# Reading an antibody interface with a DUF222 protein, mutation by mutation

This site on a DUF222 domain-containing protein from Actinomycetes poses a mixed chemical problem. Its helices and loops display greasy side chains among acidic and basic ones, so a binder must cover the nonpolar patches without burying charges or backbone groups that lack a partner. The binder here is an antibody Fv. All structures and outcomes below are computed predictions, and no binding was measured.

Target sequence: MTRFGDRDRSLEELERDCWPAPLGVETRLMATARELRRKPLGGLTVEDMRLLIGQDVGLAHLLPLAVEVLRSDPLAKGDMYEGDLLSAVLTRSAEVWGESPELRREVRLIVSELAEVPPALKRQVEGFLAL

Starting design: VH: QVQLQESGPGLVKPSQTLSLTCSFSGFSPYNLDIFIGWIRQPSGKGLEWLAHIDDEDIKYYNPSLKSRLTISKDTSKNQVSLKITSVTAADTAVYFCAHINIFKRNFSYWGQGTLVTVSS VL: DIQMTQSTSSLSASVGDRVTITCRASQSVNSILNWYQQKPGKAVKLLIYYASKLKSGVPSRFSGSGSGTDYTLTISSLQQEDFATYFCQQAYSLPLTFGQGTKLEIK

The predicted pose of the binder on its target:
């Protein structure tokens, strides 16, 4: 469950970081990420979190929220494929997990309890567990 | 784990085309949002940005070399390539590819670099 | 084009020293300025972005400051692994440009 106080604020507010105008042409991905950073955390969908986490955006605030979703639905789907939120989480760098050891432990538990790992996620699960 | 590795010819003769490849891994298999740039460093000198390519294949080139540069992406191979035509000794450098954080405007992860020498 | 100048090309210091490296832009870059560390045989490492924000995993002894045209990188207590070359880089406008580098050497 999203913490009540964090739900009312956006990543832009929480990070105190207003992104500059795009350098060059703004692609659809860039425009979407910019818009999502201004949404209250409580309004972010699974797809919104998948997109932002995949770009290393807002990880300190979004990883706990994503783990809450993944505890109840490890194969939660945004717009891409079954388990795409989990894939975005699993593919973060070692430095991210070094700074969030409690979350790393929770994600290890989530993947260890999967009855069957979808083929598309096998390498990501193996890579994460090797950390 | 994001990993980048440059490969190149080592030695190129003047007037030939230099071809470089950046191979990358550690991204989600369906993540199409990869931003890669090329930077070079002549021996004992500073870093020079050459080019980068975005997720919609829009290409950006350093104007000082623009007519000689071509950047391209092959998503099926997880590769970004750079070609430099009509090379001279001034193109002798270590060449790096790097992942770009397009939102924070930095080169967030770099390869180890590959030395290219232009010599007769 | 925005020229980035690091007036000191080489700097000698001892372990434990406080070290400051400076960078000047030919025009304002509005704090859209990065600092990188380069060691021989290793990948270049991002330390600081937006002039003062520390990249994840970078030790807290590193800090950045400055605005407009004048920026600094500070190492509060120099460690053995910090002997390297340091580059500033502006990302305010294209073409992206780097300072010439400041090599930090053992005194």
């Amino acid at each position: 469950m999203t913490r009540f106080g964090d739900r009312d604020r956006s990543l832009e507010e929480l990070e105190r970081d207003c992104w500059p105008a795009p350098l060059g042409v703004e692609t659809r991905l860039m425009a979407t990420a910019r818009e999502l950073r201004r949404k209250p955390l409580g309004g972010l969908t699974v797809e919104d979190m998948r997109l932002l986490i995949g770009q290393d955006v807002g990880l300190a605030h979004l990883l706990p929220l994503a783990v809450e979703v993944l505890r109840s639905d490890p194969l939660a789907k945004g717009d891409m494929y079954e388990g795409d939120l989990l894939s975005a989480v699993l593919t973060r760098s070692a430095e991210v997990w070094g700074e969030s050891p409690e979350l790393r432990r929770e994600v290890r538990l989530i993947v260890s309890e999967l009855a069957e790992v979808p083929p598309a996620l096998k390498r990501q699960v193996e890579g994460f567990l090797a950390l | 784990q994001v990993q980048l590795q440059e490969s190149g010819p080592g030695l190129v003769k003047p007037s030939q085309t230099l071809s470089l490849t950046c191979s990358f891994s550690g991204f989600s298999p369906y993540n199409l949002d990869i931003f890669i740039g090329w930077i070079r460093q002549p021996s004992g000198k500073g870093l020079e940005w050459l080019a980068h390519i975005d997720d919609e294949d829009i290409k950006y080139y350093n104007p000082s070399l623009k007519s000689r540069l071509t950047i391209s992406k092959d998503t099926s191979k997880n590769q970004v390539s750079l070609k430099i035509t009509s090379v001279t000794a001034a193109d002798t450098a270590v060449y790096f590819c790097a992942h770009i954080n397009i939102f924070k405007r930095n080169f967030s992860y770099w390869g180890q670099g590959t030395l290219v020498t232009v010599s007769s | 084009d925005i020229q980035m100048t690091q007036s000191t090309s080489s700097l000698s210091a001892s372990v434990g020293d406080r070290v400051t490296i400076t960078c000047r832009a030919s025009q304002s870059v509005n704090s859209i300025l990065n600092w990188y560390q380069q060691k021989p045989g290793k990948a270049v490492k991002l330390l600081i972005y937006y002039a003062s924000k520390l990249k994840s995993g970078v030790p807290s002894r590193f800090s950045g400051s400055g605005s407009g045209t004048d920026y600094t990188l500070t190492i509060s207590s120099l460690q053995q692994e910090d002997f390297a070359t340091y580059f500033c880089q502006q990302a305010y406008s294209l073409p992206l440009t780097f300072g010439q580098g400041t090599k930090l050497e053992i005194k």

Residues are numbered sequentially along each chain, not by an antibody scheme. Binder residues are marked heavy or light, and all others belong to the target.

At the start, the heavy chain supplies most of the interface. Its CDR-H2 loop follows target residues G24 to L29, CDR-H3 lies against W19, L23 and M30, and CDR-H1 reaches L29, Y81 and Q124. Each candidate is made from, and compared with, the best design so far, called the parent sequence.

Candidate 1 carries heavy S28N + heavy I102E. The serine only grazes target S87 and T91, while the isoleucine rests against M30. By the model, this candidate is far less likely to bind, and it is dropped. No reliable complex emerges. Putting a carboxylate against methionine plausibly costs a hydrophobic contact, but the two mutations cannot be judged separately.

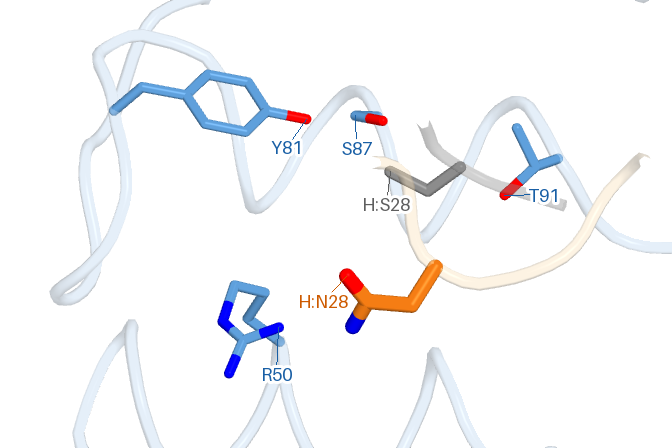
Heavy S28N is shown with the old side chain in gray, the new one in orange, and target R50, Y81, S87 and T91 in blue. In every panel, a dashed line is a polar contact in that particular model; only those that persist from model to model count as bonds in the text.

Candidate 2 is heavy E56L + heavy Y60F. The glutamate touches target T27, forms a salt bridge with R28 and hydrogen-bonds to its backbone. The tyrosine lies on G24 and hydrogen-bonds to the V25 backbone. The result is a much poorer predicted binder, so the parent sequence stays. The model cannot place it with confidence, perhaps because neither new side chain can make those polar bonds.

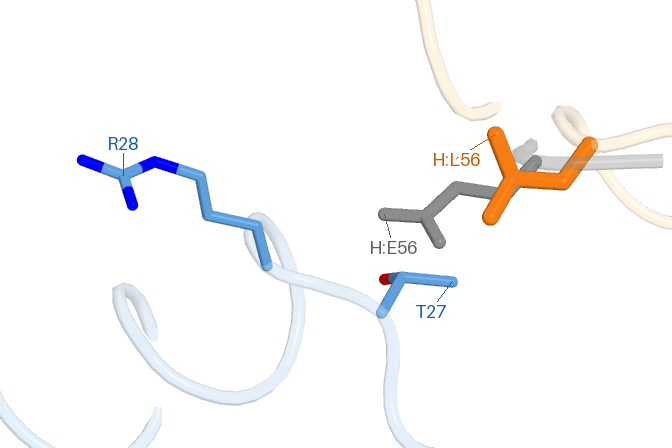
Heavy E56L appears beside target T27 and R28.

Candidate 3 makes one mutation, heavy R105S. This CDR-H3 arginine runs along target P20 and L23 and hydrogen-bonds to the A21 backbone. The candidate is predicted to bind more weakly and is not kept. Serine scarcely reaches P20 and L23, while heavy D33 loses contact with L29 and heavy F35 with M30. Arginine's length and hydrogen-bonding tip probably both help hold this target loop.

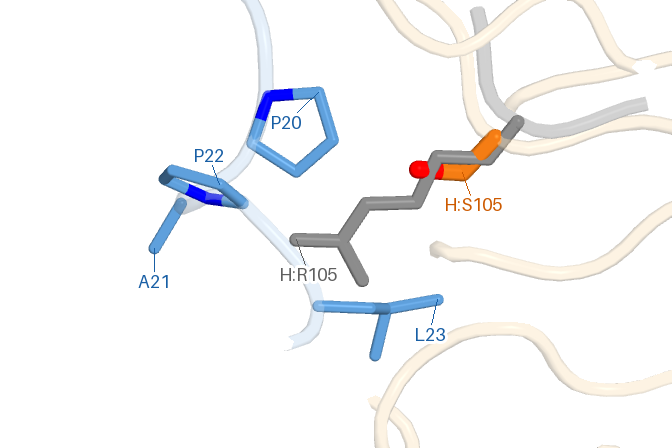
Heavy R105S is drawn with target P20, A21, P22 and L23.

Candidate 4 combines heavy D55M + heavy E56D. The original aspartate hydrogen-bonds to target T27 and contacts L29, and the glutamate pairs with R28. It is far inferior by the score and is discarded, with no trustworthy arrangement to inspect. Methionine is a poor hydrogen-bond partner, and the shorter acid may not reach R28, so either mutation could be responsible.

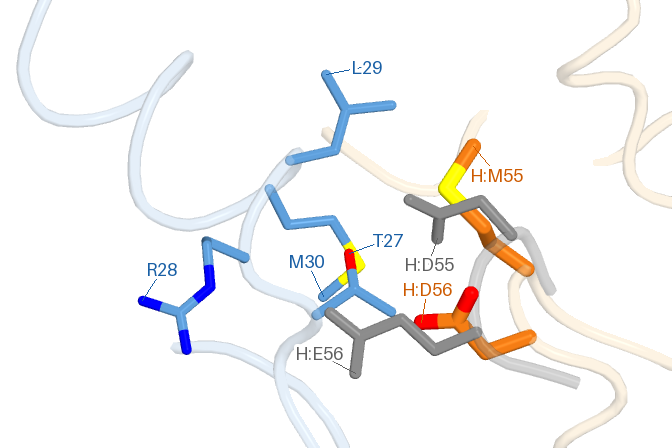
Heavy D55M + heavy E56D are shown with target T27, R28, L29 and M30.

Candidate 5 pairs heavy Y30F + light L94F. The tyrosine sits against target Y81, and the CDR-L3 leucine against L23. Predicted binding is about unchanged, and the parent sequence stands. Heavy F30 contacts M80 as well as Y81, while light F94 still covers L23. Both replacements preserve nonpolar contact, which may explain the even result.

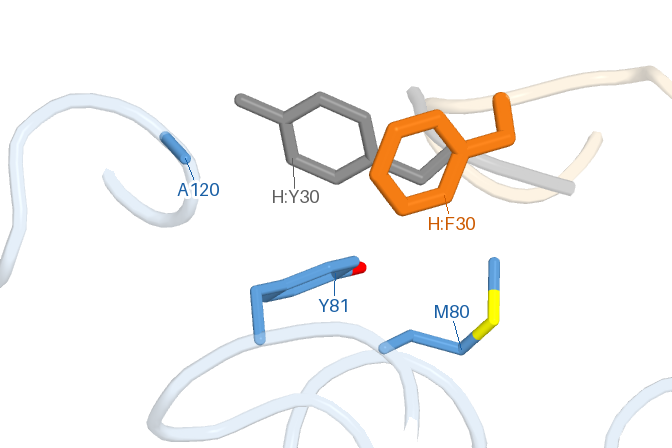
Heavy Y30F appears with target M80, Y81 and A120.

Candidate 6 introduces heavy F35L + heavy D54K. The phenylalanine covers target L29 and M30, and the aspartate touches T27. Much weaker binding is predicted, and neither mutation is retained. The modelled complex is too uncertain to read. A smaller hydrophobe may leave a gap, or lysine may be repelled by nearby target R28.

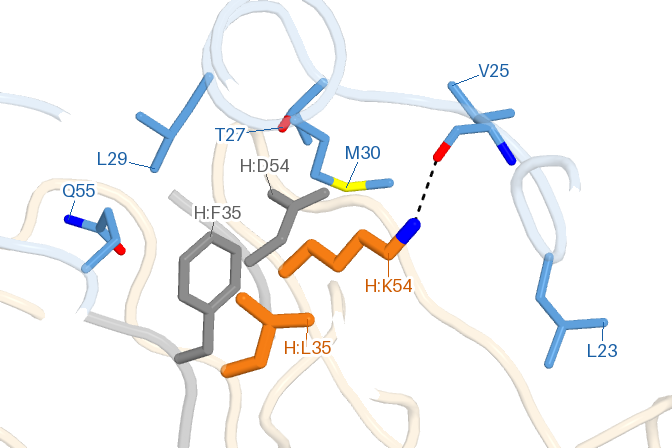
Heavy F35L + heavy D54K are drawn among target residues including T27, L29 and M30.

Candidate 7 is heavy Y60F + light A91D. The tyrosine meets target G24 and the V25 backbone, while the alanine just brushes L23. This design is far less likely to bind, by the model, and is set aside without a dependable structure. Losing the hydroxyl and placing a charge beside leucine are both plausible costs. Heavy Y60F also appears in candidate 2, but neither case isolates it.

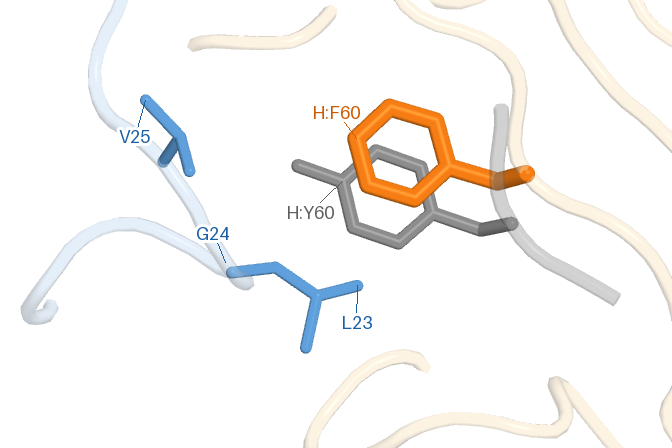
Heavy Y60F is shown beside target L23, G24 and V25.

Candidate 8 carries heavy D33G, at a CDR-H1 position that leans on target L29. It is a poorer predicted binder, so the aspartate stays. Glycine makes only glancing contact with L29 and Q55. Removing the side chain probably sacrifices packing and may loosen the loop.

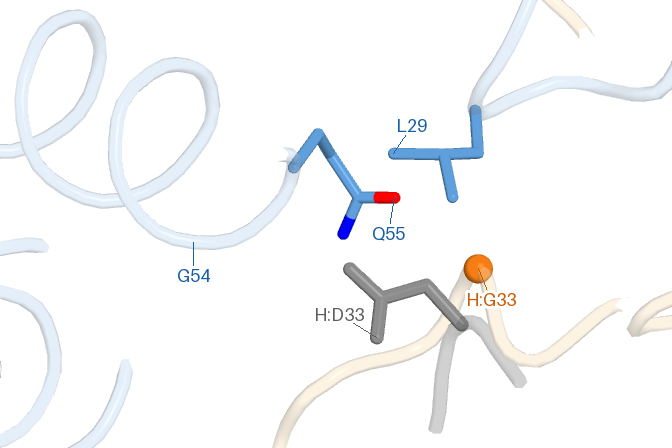
Heavy D33G appears with target L29, G54 and Q55.

Candidate 9 combines heavy S28G + heavy S108D. The first serine grazes target S87 and T91, and the second, in CDR-H3, has no consistent target partner. The candidate is predicted to bind more tightly and becomes the parent sequence. Heavy G28 lightly touches S87, T91 and Q124, while heavy D108 lies near the like-charged target D56. These contacts do not explain the gain, though glycine may allow a more suitable backbone shape.

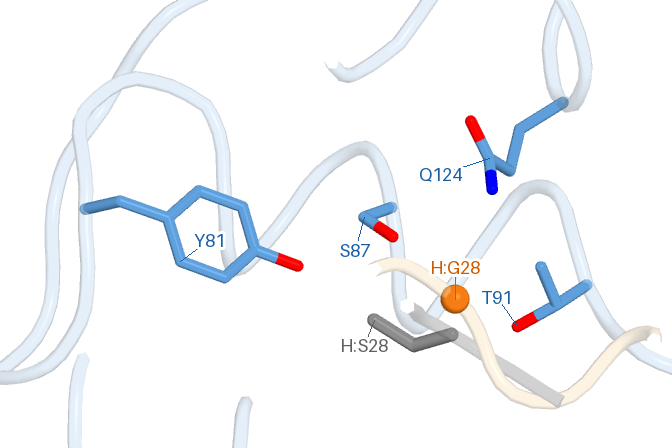
Heavy S28G is drawn with target Y81, S87, T91 and Q124.

Candidate 10 applies heavy G28S, replacing the glycine that skims target S87, T91 and Q124 while keeping heavy D108. It is inferior by the score, and glycine remains. The restored serine brushes only S87 and T91. This reversal isolates a contribution from glycine, plausibly its small size or backbone freedom, but leaves the value of heavy D108 unsettled.

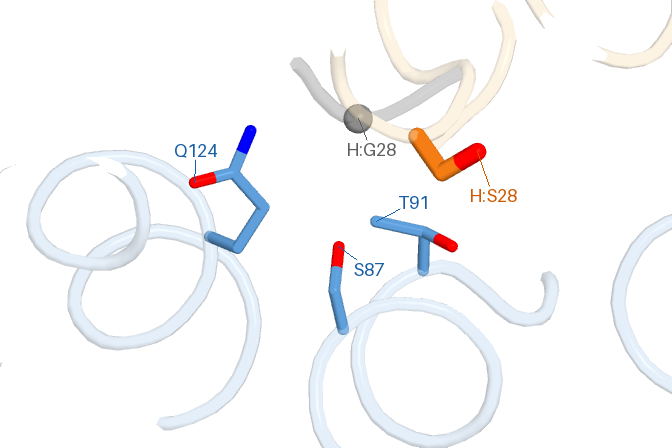
Heavy G28S is shown near target S87, T91 and Q124.

Candidate 11 makes heavy Y60S + heavy R105L. Both original residues lie along one target loop, hydrogen-bonding to its backbone at V25 and A21 respectively. The model predicts much weaker binding, and the parent sequence is unchanged. Heavy S60 has no lasting contact, heavy L105 keeps only P20, and heavy F35 loses M30. The likely cost is a grip on this loop that neither replacement can reproduce.

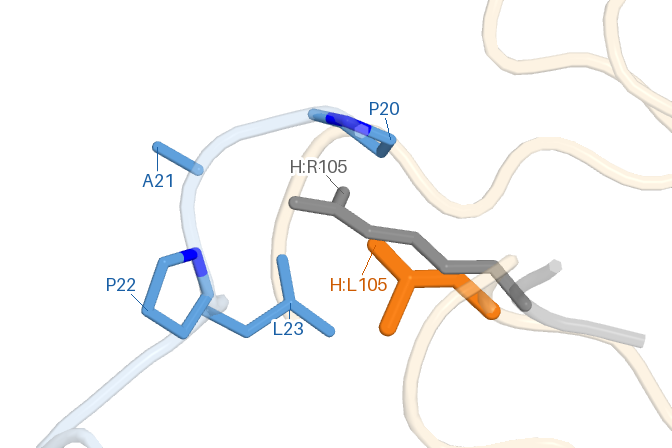
Heavy R105L appears alongside target P20, A21, P22 and L23.

Candidate 12 is heavy D54L + heavy N101D. The aspartate contacts target T27, and the asparagine sits at the fringe of Q55 and D56. A far poorer predicted binder results and is dropped. Heavy L54 touches T27 and M30, but heavy D101 has no steady partner. Heavy P29 loses its packing against Y81, and hydrogen bonds vanish between heavy D55 and T27 and between the heavy D33 backbone and Q55. Repulsion from target D56, or leucine displacing its neighbors, could be the cause.

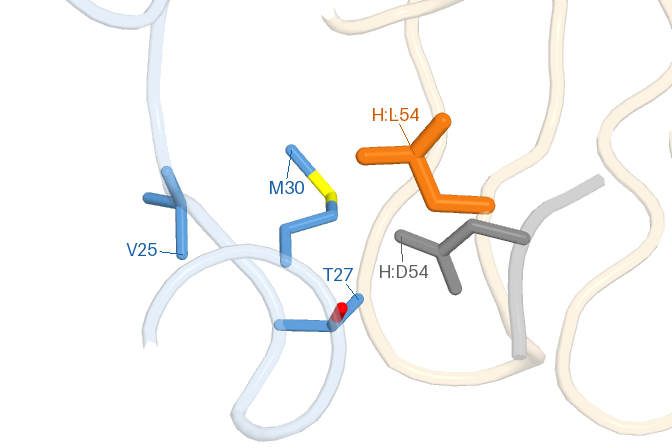
Heavy D54L is drawn with target V25, T27 and M30.

Candidate 13 introduces light S56L in CDR-L2, where the serine hydrogen-bonds to target E99. By the model it is more likely to bind, and it takes over as the parent sequence. Leucine nestles against E95, V96 and E99, although the light G57 backbone also gives up its hydrogen bond to E99. Covering valine and the glutamates' nonpolar stems apparently outweighs polar bonds that water could replace.

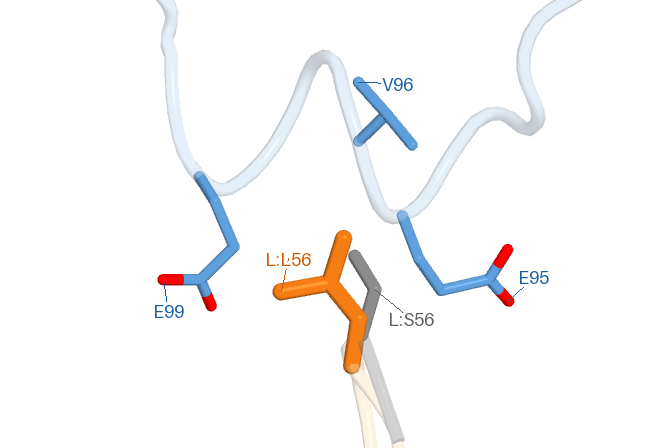
Light S56L is shown with target E95, V96 and E99.

Candidate 14 pairs heavy Y30T + light L94F, at positions touching target Y81 and L23 respectively. It is superior by the score, and both mutations enter the parent sequence. Heavy T30 contacts M80, and light F94 stays on L23. Heavy P29 gains packing against R50 and S87, and the heavy F27 backbone now hydrogen-bonds to R92. The smaller threonine may let CDR-H1 settle closer. Candidate 5 hints that light L94F matters less, but neither mutation is tested alone.

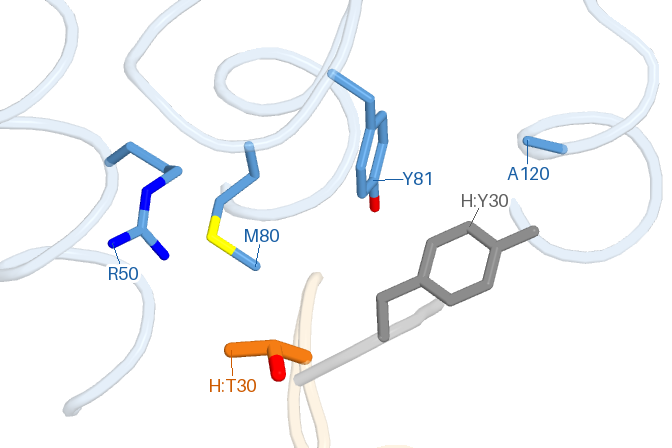
Heavy Y30T appears among target R50, M80, Y81 and A120.

Candidate 15 carries heavy T30L + heavy I34A. The threonine rests on target M80, while the isoleucine makes no regular target contact. Binding is predicted to be weaker, so neither is adopted. Leucine only skims R50, Q55 and M80, and the backbones of heavy P29 and heavy D33 lose their hydrogen bonds to Y81 and Q55. The loop may shift because leucine is bulkier or because alanine removes internal support.

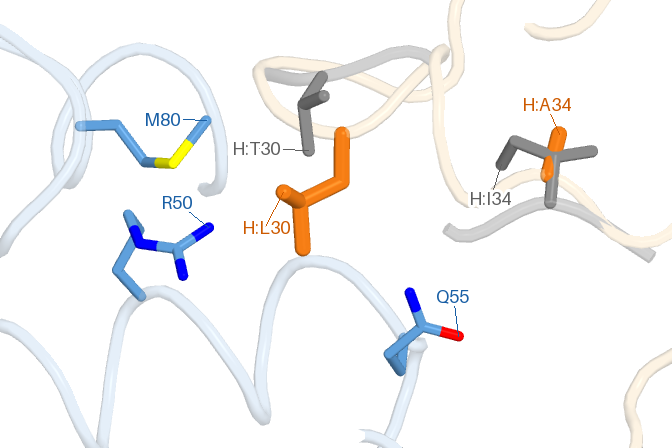
Heavy T30L + heavy I34A are drawn with target R50, Q55 and M80.

Candidate 16 is heavy T30L + heavy I100L, altering the threonine on target M80 and a CDR-H3 isoleucine without a stable target contact. It is less likely to bind, by the model, and the parent sequence holds. Neither leucine engages the target steadily. Heavy P29 gains M80 and heavy I102 gains L23, but heavy P29 loses R50 and its bond to Y81, and heavy F27 its bond to R92. Together with candidate 15, this suggests, without proving, that heavy L30 unsettles CDR-H1.

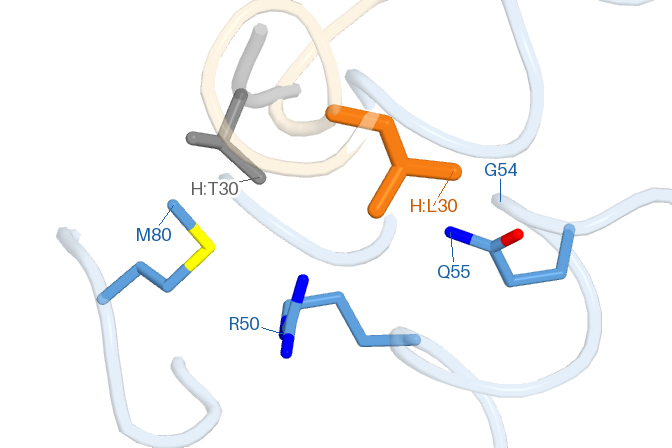
Heavy T30L is shown with target R50, G54, Q55 and M80.

Candidate 17 combines heavy P29W + heavy F103A. The proline fits against target R50, S87 and A88, with its backbone bonded to Y81. The phenylalanine sits among W19, M30, A33, Q55 and V57. The candidate is far inferior by the score and is not kept. Tryptophan contacts and hydrogen-bonds to Y81 alone, and alanine retains only W19. Heavy F27, heavy T30 and heavy D33 lose their links to R92, M80 and Q55 respectively. A vacated hydrophobic pocket and a crowded CDR-H1 may both contribute.

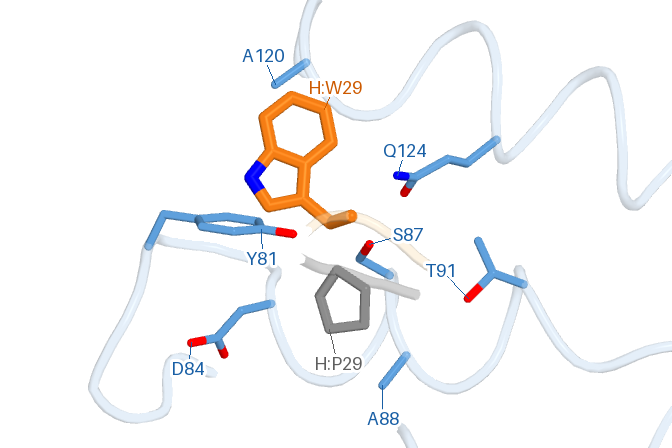
Heavy P29W appears among target residues including Y81, S87 and A88.

The best design overall is candidate 14, a far better predicted binder than the start, with a confidently modelled interface. It carries heavy S28G + heavy Y30T + heavy S108D + light S56L + light L94F.

Final design: VH: QVQLQESGPGLVKPSQTLSLTCSFSGFGPTNLDIFIGWIRQPSGKGLEWLAHIDDEDIKYYNPSLKSRLTISKDTSKNQVSLKITSVTAADTAVYFCAHINIFKRNFDYWGQGTLVTVSS VL: DIQMTQSTSSLSASVGDRVTITCRASQSVNSILNWYQQKPGKAVKLLIYYASKLKLGVPSRFSGSGSGTDYTLTISSLQQEDFATYFCQQAYSFPLTFGQGTKLEIK

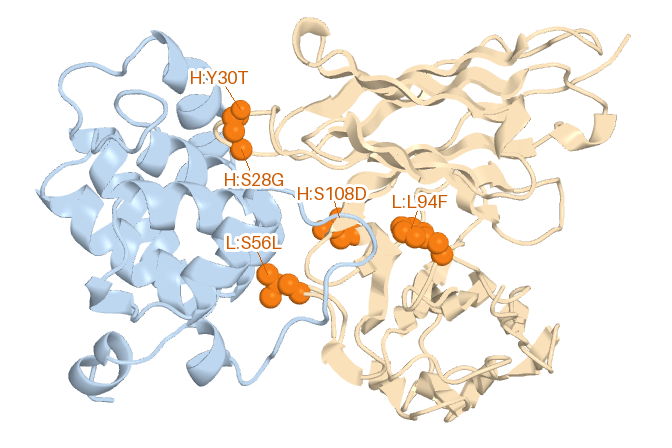
The whole final complex is shown with the target in pale blue, the binder in pale orange, and side chains that differ from the start as orange spheres.

For this target, the predictions favor a hydrophobic center bordered by well-placed polar groups. Aromatic heavy F103 fills the space by target W19 and M30, with nonpolar heavy I102 on M30 and heavy F35 on L29. Acidic heavy D54, heavy D55 and heavy E56 meet T27 and R28, while heavy Y60 and heavy R105 reach the target's loop backbone. Single mutations support keeping heavy R105 and heavy D33, whereas the evidence for the others comes from paired changes.

Around that center, the model prefers a compact CDR-H1, with heavy G28, heavy P29 and heavy T30, and a leucine at light 56 against target V96 and its flanking glutamates. Light 94 appears to accept leucine or phenylalanine against L23. The predictions argue against shortening the side chains that grip the target backbone, enlarging heavy P29 or heavy T30, stripping the acids from CDR-H2, and adding charge beside target M30 or L23.